Side-chain choices in a minibinder for a Streptomyces SUKH-4 immunity protein

The binder covers a surface of the Streptomyces SUKH-4 immunity protein where aromatic and other nonpolar side chains lie among many acidic ones, spread over strands, helices and loops. An 83-residue minibinder, it meets this surface with two helices and the loop between them. All structures and binding outcomes here are computed predictions, not laboratory measurements.

Target sequence: MLIRITPRQVVDSFGLTCVTYFPRSTGSHMRSEVAHFLSDVGLPESSFFSCRFDLEDESLERIDGRPTLKTAFEADGAECPPESEGWEILGVFNYATIAIDPSDGRIFSFPEGEENYTAMNADLSSFVHSFIVLEQGKSEYKGLPVDEGGERARVVEHARQQISEVDETPFADEDSEWSRLFEEIGFGMWG

Starting binder: SERLEYIEFQLEYTLKILEKKGKYLEKAIERYEDLLEGGKRPRYKKKKQLKQSAEYIEALIISIERNERRVEEYERERERERQ

Predicted starting complex, target first:
């Protein structure tokens, strides 16, 4: 993991009712480190991300491989990129399906209307860290005017730097979900 | 004057932002239409994705309208300053 994220940090940032924990059995196809993170640290629910966990048929979904990208693409009548067929769905970031490669923990986005998918984060610790940084920045940028070289732009850039010093992946591609979101915030969207 | 230079600087900046938001809106509408037609992408939570896409478009439209009002405001201030 690129950074240590404690369960307490996530709960303090988002509130206990906004953190989803994956049962250890749900991560049976994942590396032990990834499965442990999902069960003990969890993923935050936020304005921008909804976790995939639909709860009622968890064990059946794991058994039949239902949470994989291949299953989702086939259900929609689409061809899944061969290298991503075994990747597992984490949730939805705005209108993009978010998946994890269970073999190494890399995070990818599959935005609707895009032919290509993009890397989002190098691992779960970076993914959750990015949400924590964004949540902390919320109180600072909301209400600030959109002036060139102004305070809002500085807040956004500081948050971008905090994320990038842990993981270069989020902002390496200007078309990534993180790049688009931070540009939108800098342009005066989202408060 | 210094005031006129400031107004023209902010007007130019606001117009650049408006142009970028226009490109984002065009792309967001294409994505929404793709979501409606059924896709060649995974649609894990199609109803939620449609709702979020529509909310994004609305937020962008509101943001664009805000910028358009700022442009009009700066144009009026520029005219007053030139007189």
């Amino acid at each position: 993991m690129l950074i240590r994220i404690t369960p307490r940090q996530v709960v303090d940032s988002f509130g206990l009712t906004c953190v989803t924990y994956f049962p250890r059995s749900t991560g049976s196809h994942m590396r032990s480190e990834v499965a442990h993170f999902l069960s003990d640290v969890g993923l935050p629910e936020s304005s921008f991300f909804s976790c995939r966990f639909d709860l009622e048929d968890e064990s059946l979904e794991r058994i039949d491989g239902r949470p994989t990208l291949k299953t989702a693409f086939e259900a929609d009548g689409a061809e899944c990129p061969p290298e991503s067929e075994g990747w597992e769905i984490l949730g939805v970031f705005n209108y993009a399906t978010i998946a994890i490669d269970p073999s190494d923990g890399r995070i990818f986005s599959f935005p609707e209307g895009e032919e290509n998918y993009t890397a989002m984060n190098a691992d779960l610790s970076s993914f959750v860290h990015s949400f924590i940084v964004l949540e902390q920045g919320k109180s600072e940028y909301k209400g600030l005017p959109v002036d060139e070289g102004g305070e809002r732009a500085r807040v956004v850039e500081h948050a971008r730097q905090q994320i990038s010093e842990v993981d270069e992946t989020p902002f390496a591609d200007e078309d990534s979900e993180w790049s688009r979101l931070f540009e939108e915030i800098g342009f005066g969207m989202w408060g | 004057s210094e005031r006129l230079e400031y107004i023209e600087f902010q007007l130019e900046y606001t117009l650049k932002i408006l142009e970028k938001k226009g490109k984002y809106l065009e792309k967001a509408i294409e994505r929404y239409e793709d979501l409606l037609e059924g896709g060649k992408r995974p649609r894990y939570k199609k109803k939620k994705q449609l709702k979020q896409s529509a909310e994004y478009i609305e937020a962008l439209i509101i943001s664009i309208e805000r910028n358009e009002r700022r442009v009009e405001e700066y144009e009026r201030e520029r005219e007053r300053e030139r007189q």

Every change is to the binder. Each mutant is built on and compared with the reference, the best design so far, initially the starting binder.

How would L60R alter engagement with the target?

Result: Predicted engagement is about the same, so the reference stays. In helix 2, arginine keeps leucine's contact with target M189 and adds a hydrogen bond to Y95 and a salt bridge to E184. Binder Y56 loses its hold on that same glutamate, so the gains may merely replace existing contacts.

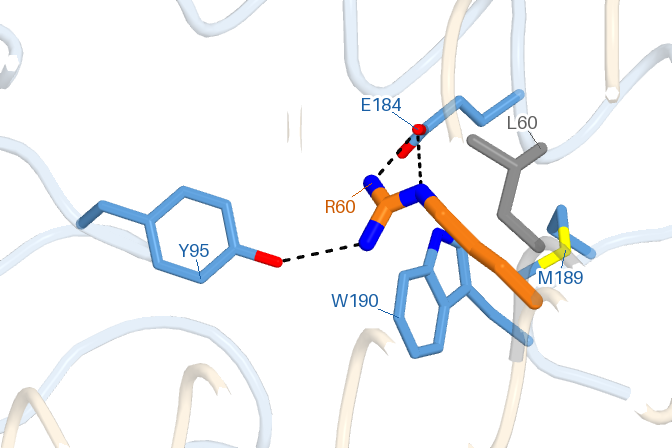
L60R, with the old side chain gray, the new one orange, and target Y95, E184, M189 and W190 blue. These views use one predicted model apiece and draw its polar contacts as dashes; the text follows the consensus of the predictions, so the two can differ.

Is binding gained or reduced with K20V/D34Q?

Result: Reduced, in the prediction. In the reference, these helix 1 positions touch target F187 and G113, respectively. The mutant cannot be placed reliably on the target, so contacts cannot explain the loss or assign it to either change.

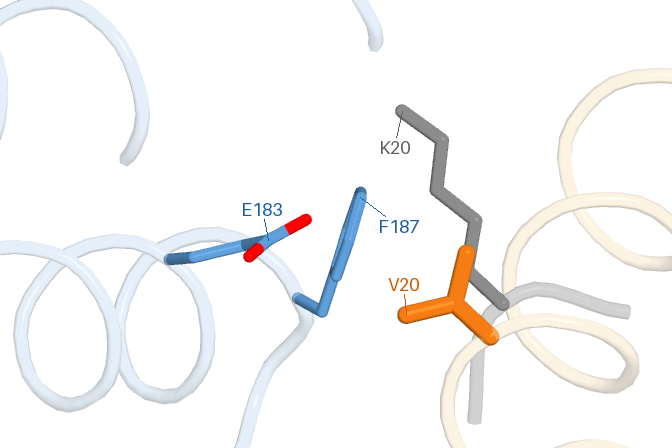
K20V with target E183 and F187.

True or false: L35M/K45N makes very little difference to binding.

Result: False; predicted binding improves greatly, and this becomes the reference. In helix 1, methionine keeps leucine's contact with target E112 and also reaches Y95. In the binder loop, asparagine trades lysine's hydrogen bond to the target C51 backbone for one to D57, and rests against S59. Either change could account for the gain.

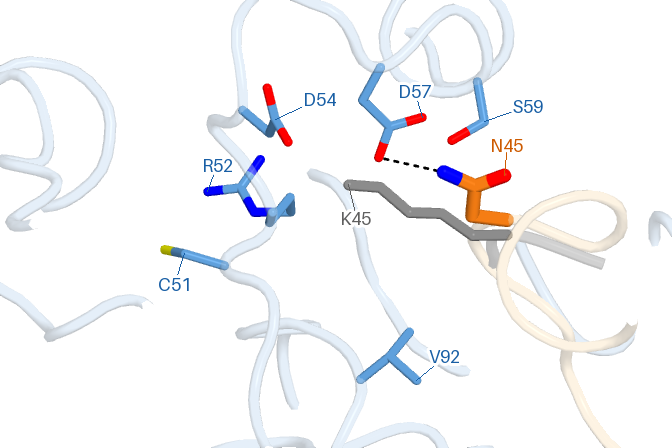
K45N with target C51, D57 and S59.

Is R41V worth making?

Result: Probably not; binding is predicted to fall. The binder's loop arginine lies against target E112 and E115 and hydrogen-bonds to the backbone of E114 and E115. Valine retains only the E112 contact, presumably because its short side chain cannot donate hydrogen bonds.

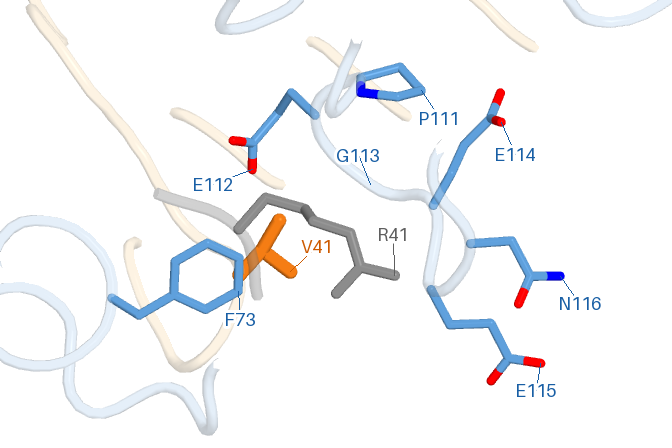
R41V with target E112, E114 and E115.

Does M35Y give the target a stronger partner than the reference?

Result: No, a weaker one is predicted. Methionine nestles against target Y95 and E112, whereas tyrosine finds no lasting contact. A flexible chain may fit here more easily than a broad, rigid ring.

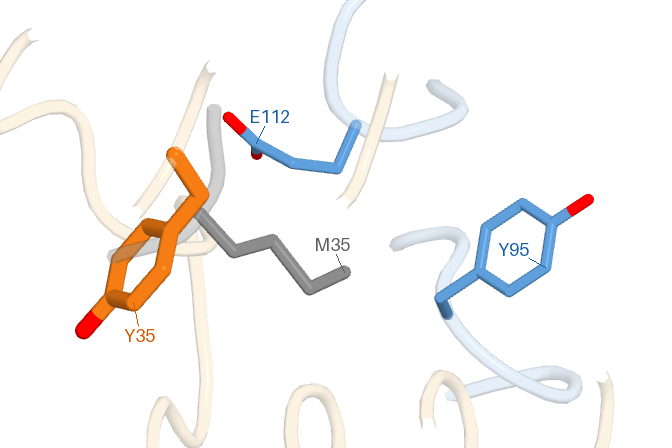
M35Y with target Y95 and E112.

How would K21L affect engagement?

Result: It strengthens predicted engagement and is carried forward. This helix 1 position gives up a hydrogen bond to the backbone of target F187 but stays against that residue, whose ring plausibly prefers a nonpolar neighbor. Elsewhere, binder R31 regains a salt bridge with target E114.

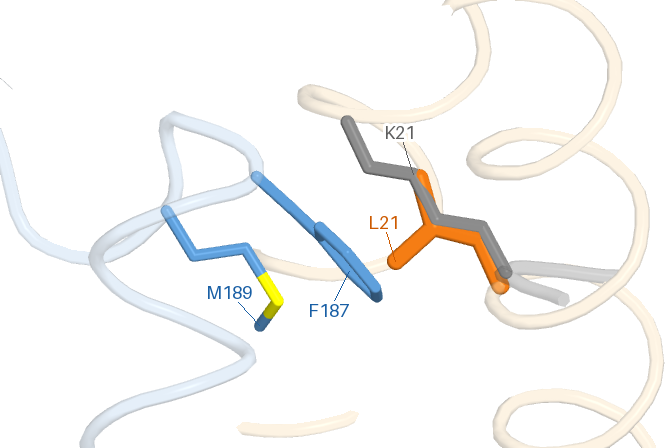
K21L with target F187 and M189.

Is binding gained or reduced with Q10F?

Result: Computed binding is reduced. Both side chains reach from helix 1 to target D147, but only glutamine hydrogen-bonds to the backbone of target E148. Losing that bond beside an acidic loop is the likely cost.

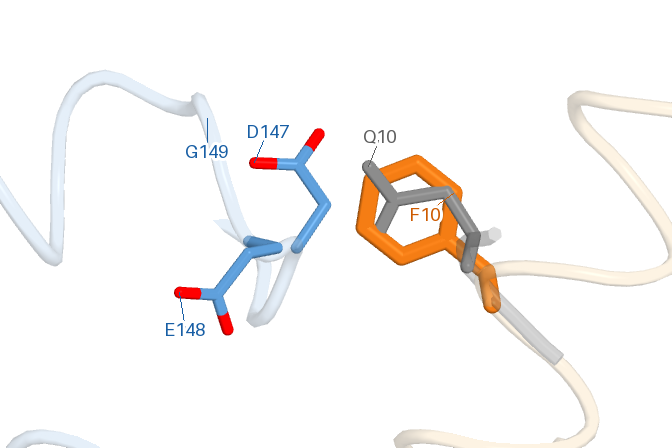
Q10F with target D147 and E148.

True or false: Y13K/Y44L leaves binding much as it is.

Result: False; predicted binding deteriorates sharply. In helix 1, lysine only grazes target E148, where tyrosine rests in the reference. In the binder loop, leucine keeps target I89 but exchanges F53 for G91 and V92. Either missing ring could matter, and the pair does not separate them.

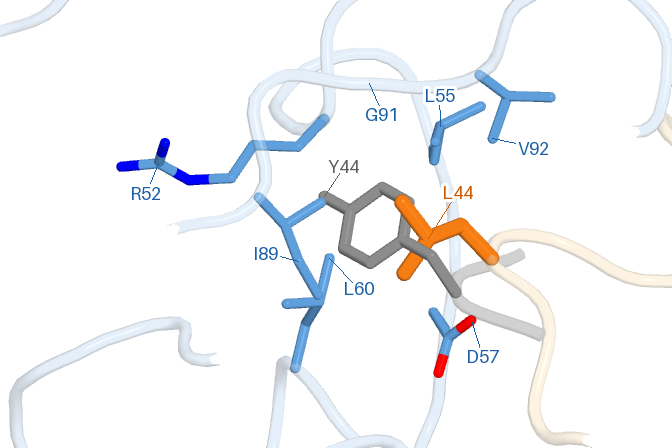
Y44L with target I89, G91 and V92.

Would Y44D/R70K be worthwhile?

Result: Probably not; a large fall in binding is predicted. Aspartate touches target R52 and F53 but loses I89. In helix 2, lysine replaces arginine's packing against target V146 with a hydrogen bond to its backbone. This mutant and Y13K/Y44L together suggest that binder Y44 matters, though neither isolates it.

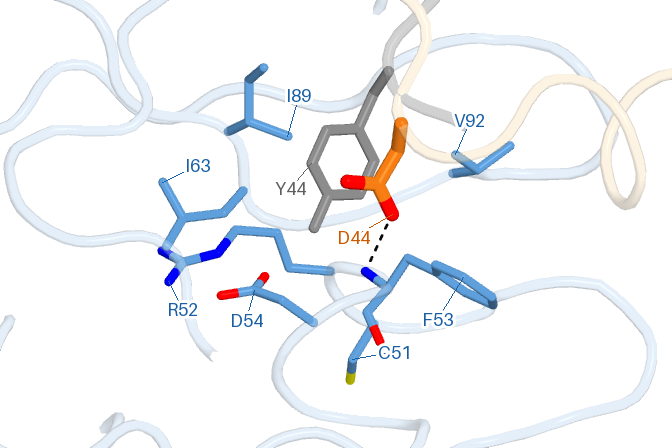
Y44D with target R52, F53 and I89.

Does F9R/K48L make the binder a stronger partner?

Result: Yes, a stronger one is predicted, and it becomes the reference. In helix 1, arginine turns a packing contact with target E148 into a salt bridge. In helix 2, leucine loses lysine's hydrogen bond to target S50 and scarcely reaches it. Charge pairing is a plausible benefit, but neither change is tested alone.

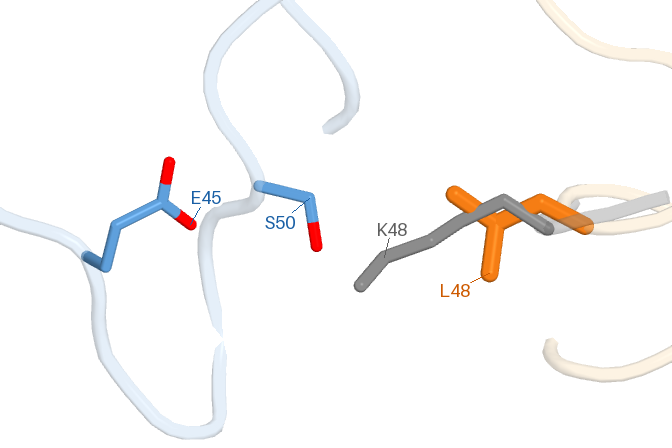
K48L with target E45 and S50.

What would R9E/R43M do to engagement?

Result: Modelled engagement is essentially unchanged, and the reference stays. Binder positions 9 and 43 lose their salt bridges to target E148 and E112, respectively, while the backbone at loop position 43 still bonds to target D76. Neither bridge appears essential, which cautions against crediting binder R9 for the preceding gain.

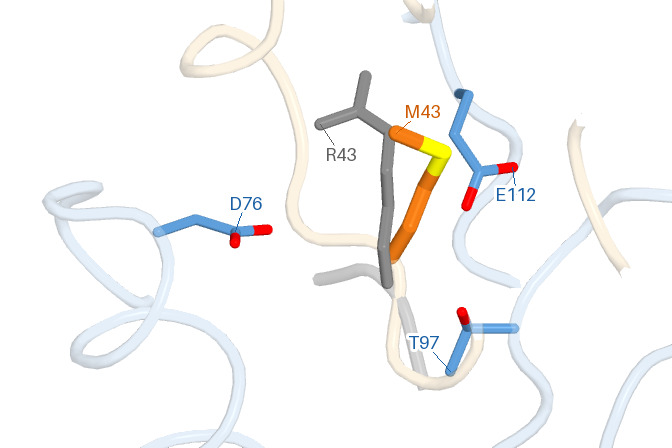
R43M with target D76 and E112.

Is binding gained or reduced with K27R?

Result: Neither, by prediction, so the change is not kept. From helix 1, arginine forms a salt bridge with target E114, which lysine hardly reaches. The new pairing may only repay the cost of drawing both charges away from water.

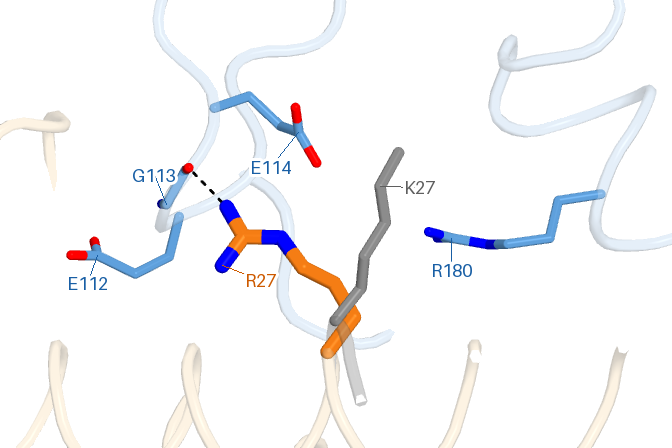
K27R with target E114 and R180.

True or false: Y6F has very little effect on binding.

Result: True, as computed, and the reference stands. This helix 1 tyrosine only brushes target D147, and phenylalanine makes no persistent contact, so there seems little to lose with the hydroxyl.

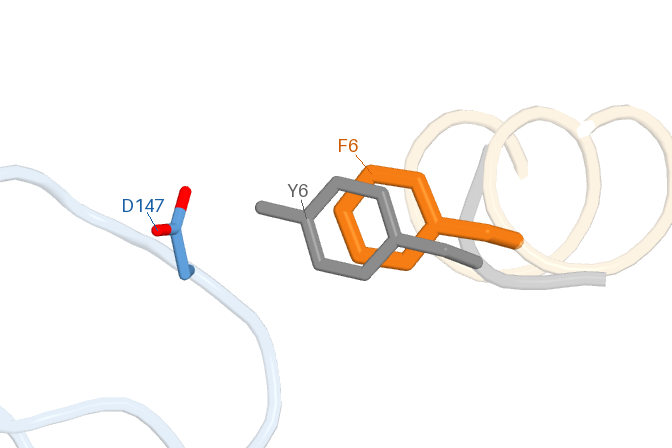
Y6F with target D147.

Is R41Y/Q49E worth adopting?

Result: Probably not; binding is expected to fall. Tyrosine touches target G113 in place of arginine's contacts with E112, E114 and E115. In helix 2, glutamate loses glutamine's hydrogen bond to the target Y95 backbone and brings negative charge near target E112. Both changes look ill suited to this acidic patch, though their shares are unknown.

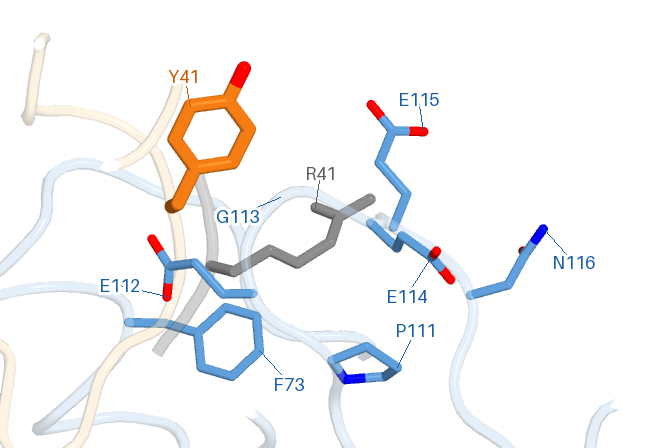
R41Y with target E112, G113, E114 and E115.

Does I17Y/Y24N offer the target a stronger partner?

Result: No, a much weaker one is predicted. In helix 1, position 17 still touches target F187, but asparagine at 24 loses the hydrogen bond to target E183. Binder K20 and L21 also part from F187. Crowding by the new ring, the missing bond, or both could be responsible.

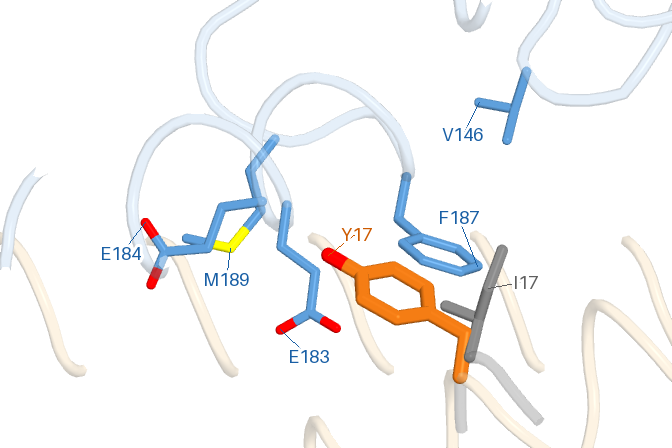
I17Y with target E183 and F187.

How would L21I alter engagement?

Result: It greatly weakens predicted engagement. The binder shifts, so position 21 meets target Y95 instead of F187, and binder Q10 leaves target D147 and E148. Isoleucine is the same size as leucine but branches nearer the backbone, suggesting that shape matters here.

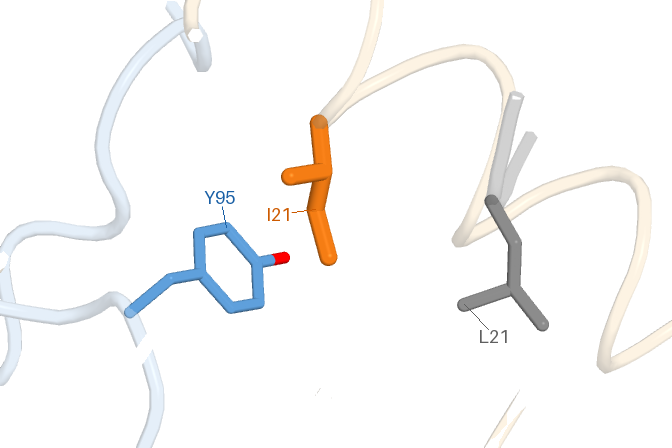
L21I with target Y95, the old binder laid onto the new pose.

Is binding gained or reduced with Y13I/L21W?

Result: Predicted binding is greatly reduced. Isoleucine loses tyrosine's contacts with target V146, D147 and E148. Tryptophan reaches target E184 and M189 as well as F187, while binder K20 loses F187. The large ring may crowd this site, but the losses at position 13 could equally explain the fall.

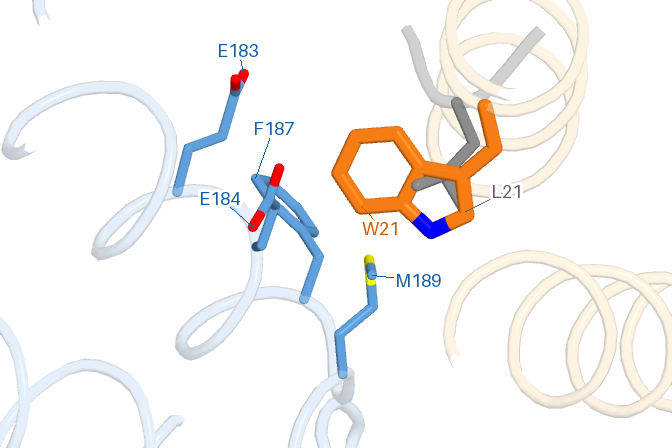
L21W with target E184, F187 and M189.

True or false: Y13M alters binding very little.

Result: True in the prediction, and the reference is retained. Methionine covers target V146, D147 and E148 just as tyrosine does, suggesting that this position can do without a ring if the packing is preserved.

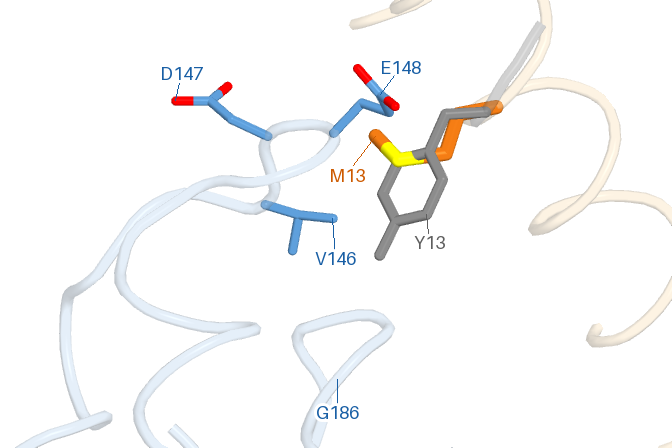
Y13M with target V146, D147 and E148.

The best design carries F9R/K21L/L35M/K45N/K48L. It is predicted to bind far better than the starting binder, with a confidently modelled interface.

Final binder: SERLEYIERQLEYTLKILEKLGKYLEKAIERYEDMLEGGKRPRYNKKLQLKQSAEYIEALIISIERNERRVEEYERERERERQ

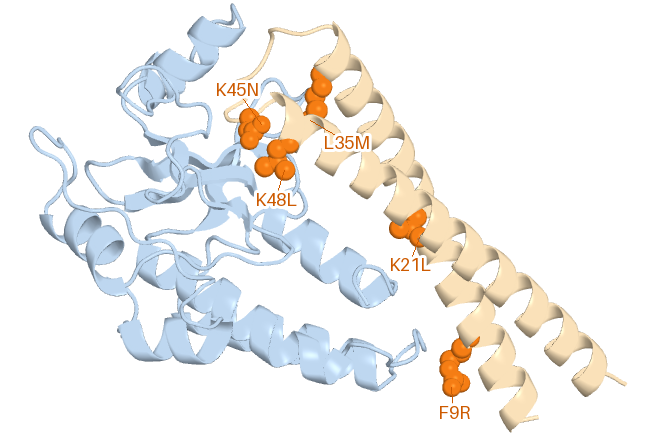
The final complex, with the target pale blue, the binder pale orange, and side chains that differ from the start as orange spheres.

Along binder helix 1, the predictions favor I17, K20 and L21 gathered around target F187, with leucine preferred at 21 over lysine and especially isoleucine. The target's V146 to E148 loop suits a hydrogen-bonding glutamine at binder position 10 and a long, uncharged side chain, tyrosine or methionine, at 13. Binder Y24 bonds to target E183, while binder R31 and the flexible M35 meet target Y95 and E112.

In the binder loop, the predictions favor arginine at 41 against the target's acidic E112 to E115 stretch. Binder P42 sits among nonpolar residues including target F73 and F110, and binder Y44 lies on target R52, I89 and V92. From helix 2, the neutral amide of Q49 bonds to target Y95 and T97, and binder Y56 spans target Y95, E184, M189 and W190. The case for keeping binder Y24, Y44 and Q49 rests on paired changes only.

The predictions argue against aromatic rings at binder positions 10 and 35, valine at 41 and probably negative charge at 49. Extra salt bridges from 27 or 60 bring no clear benefit. Acidic as this surface is, the predictions favor well-fitted side chains and well-placed hydrogen bonds over simply adding charge pairs.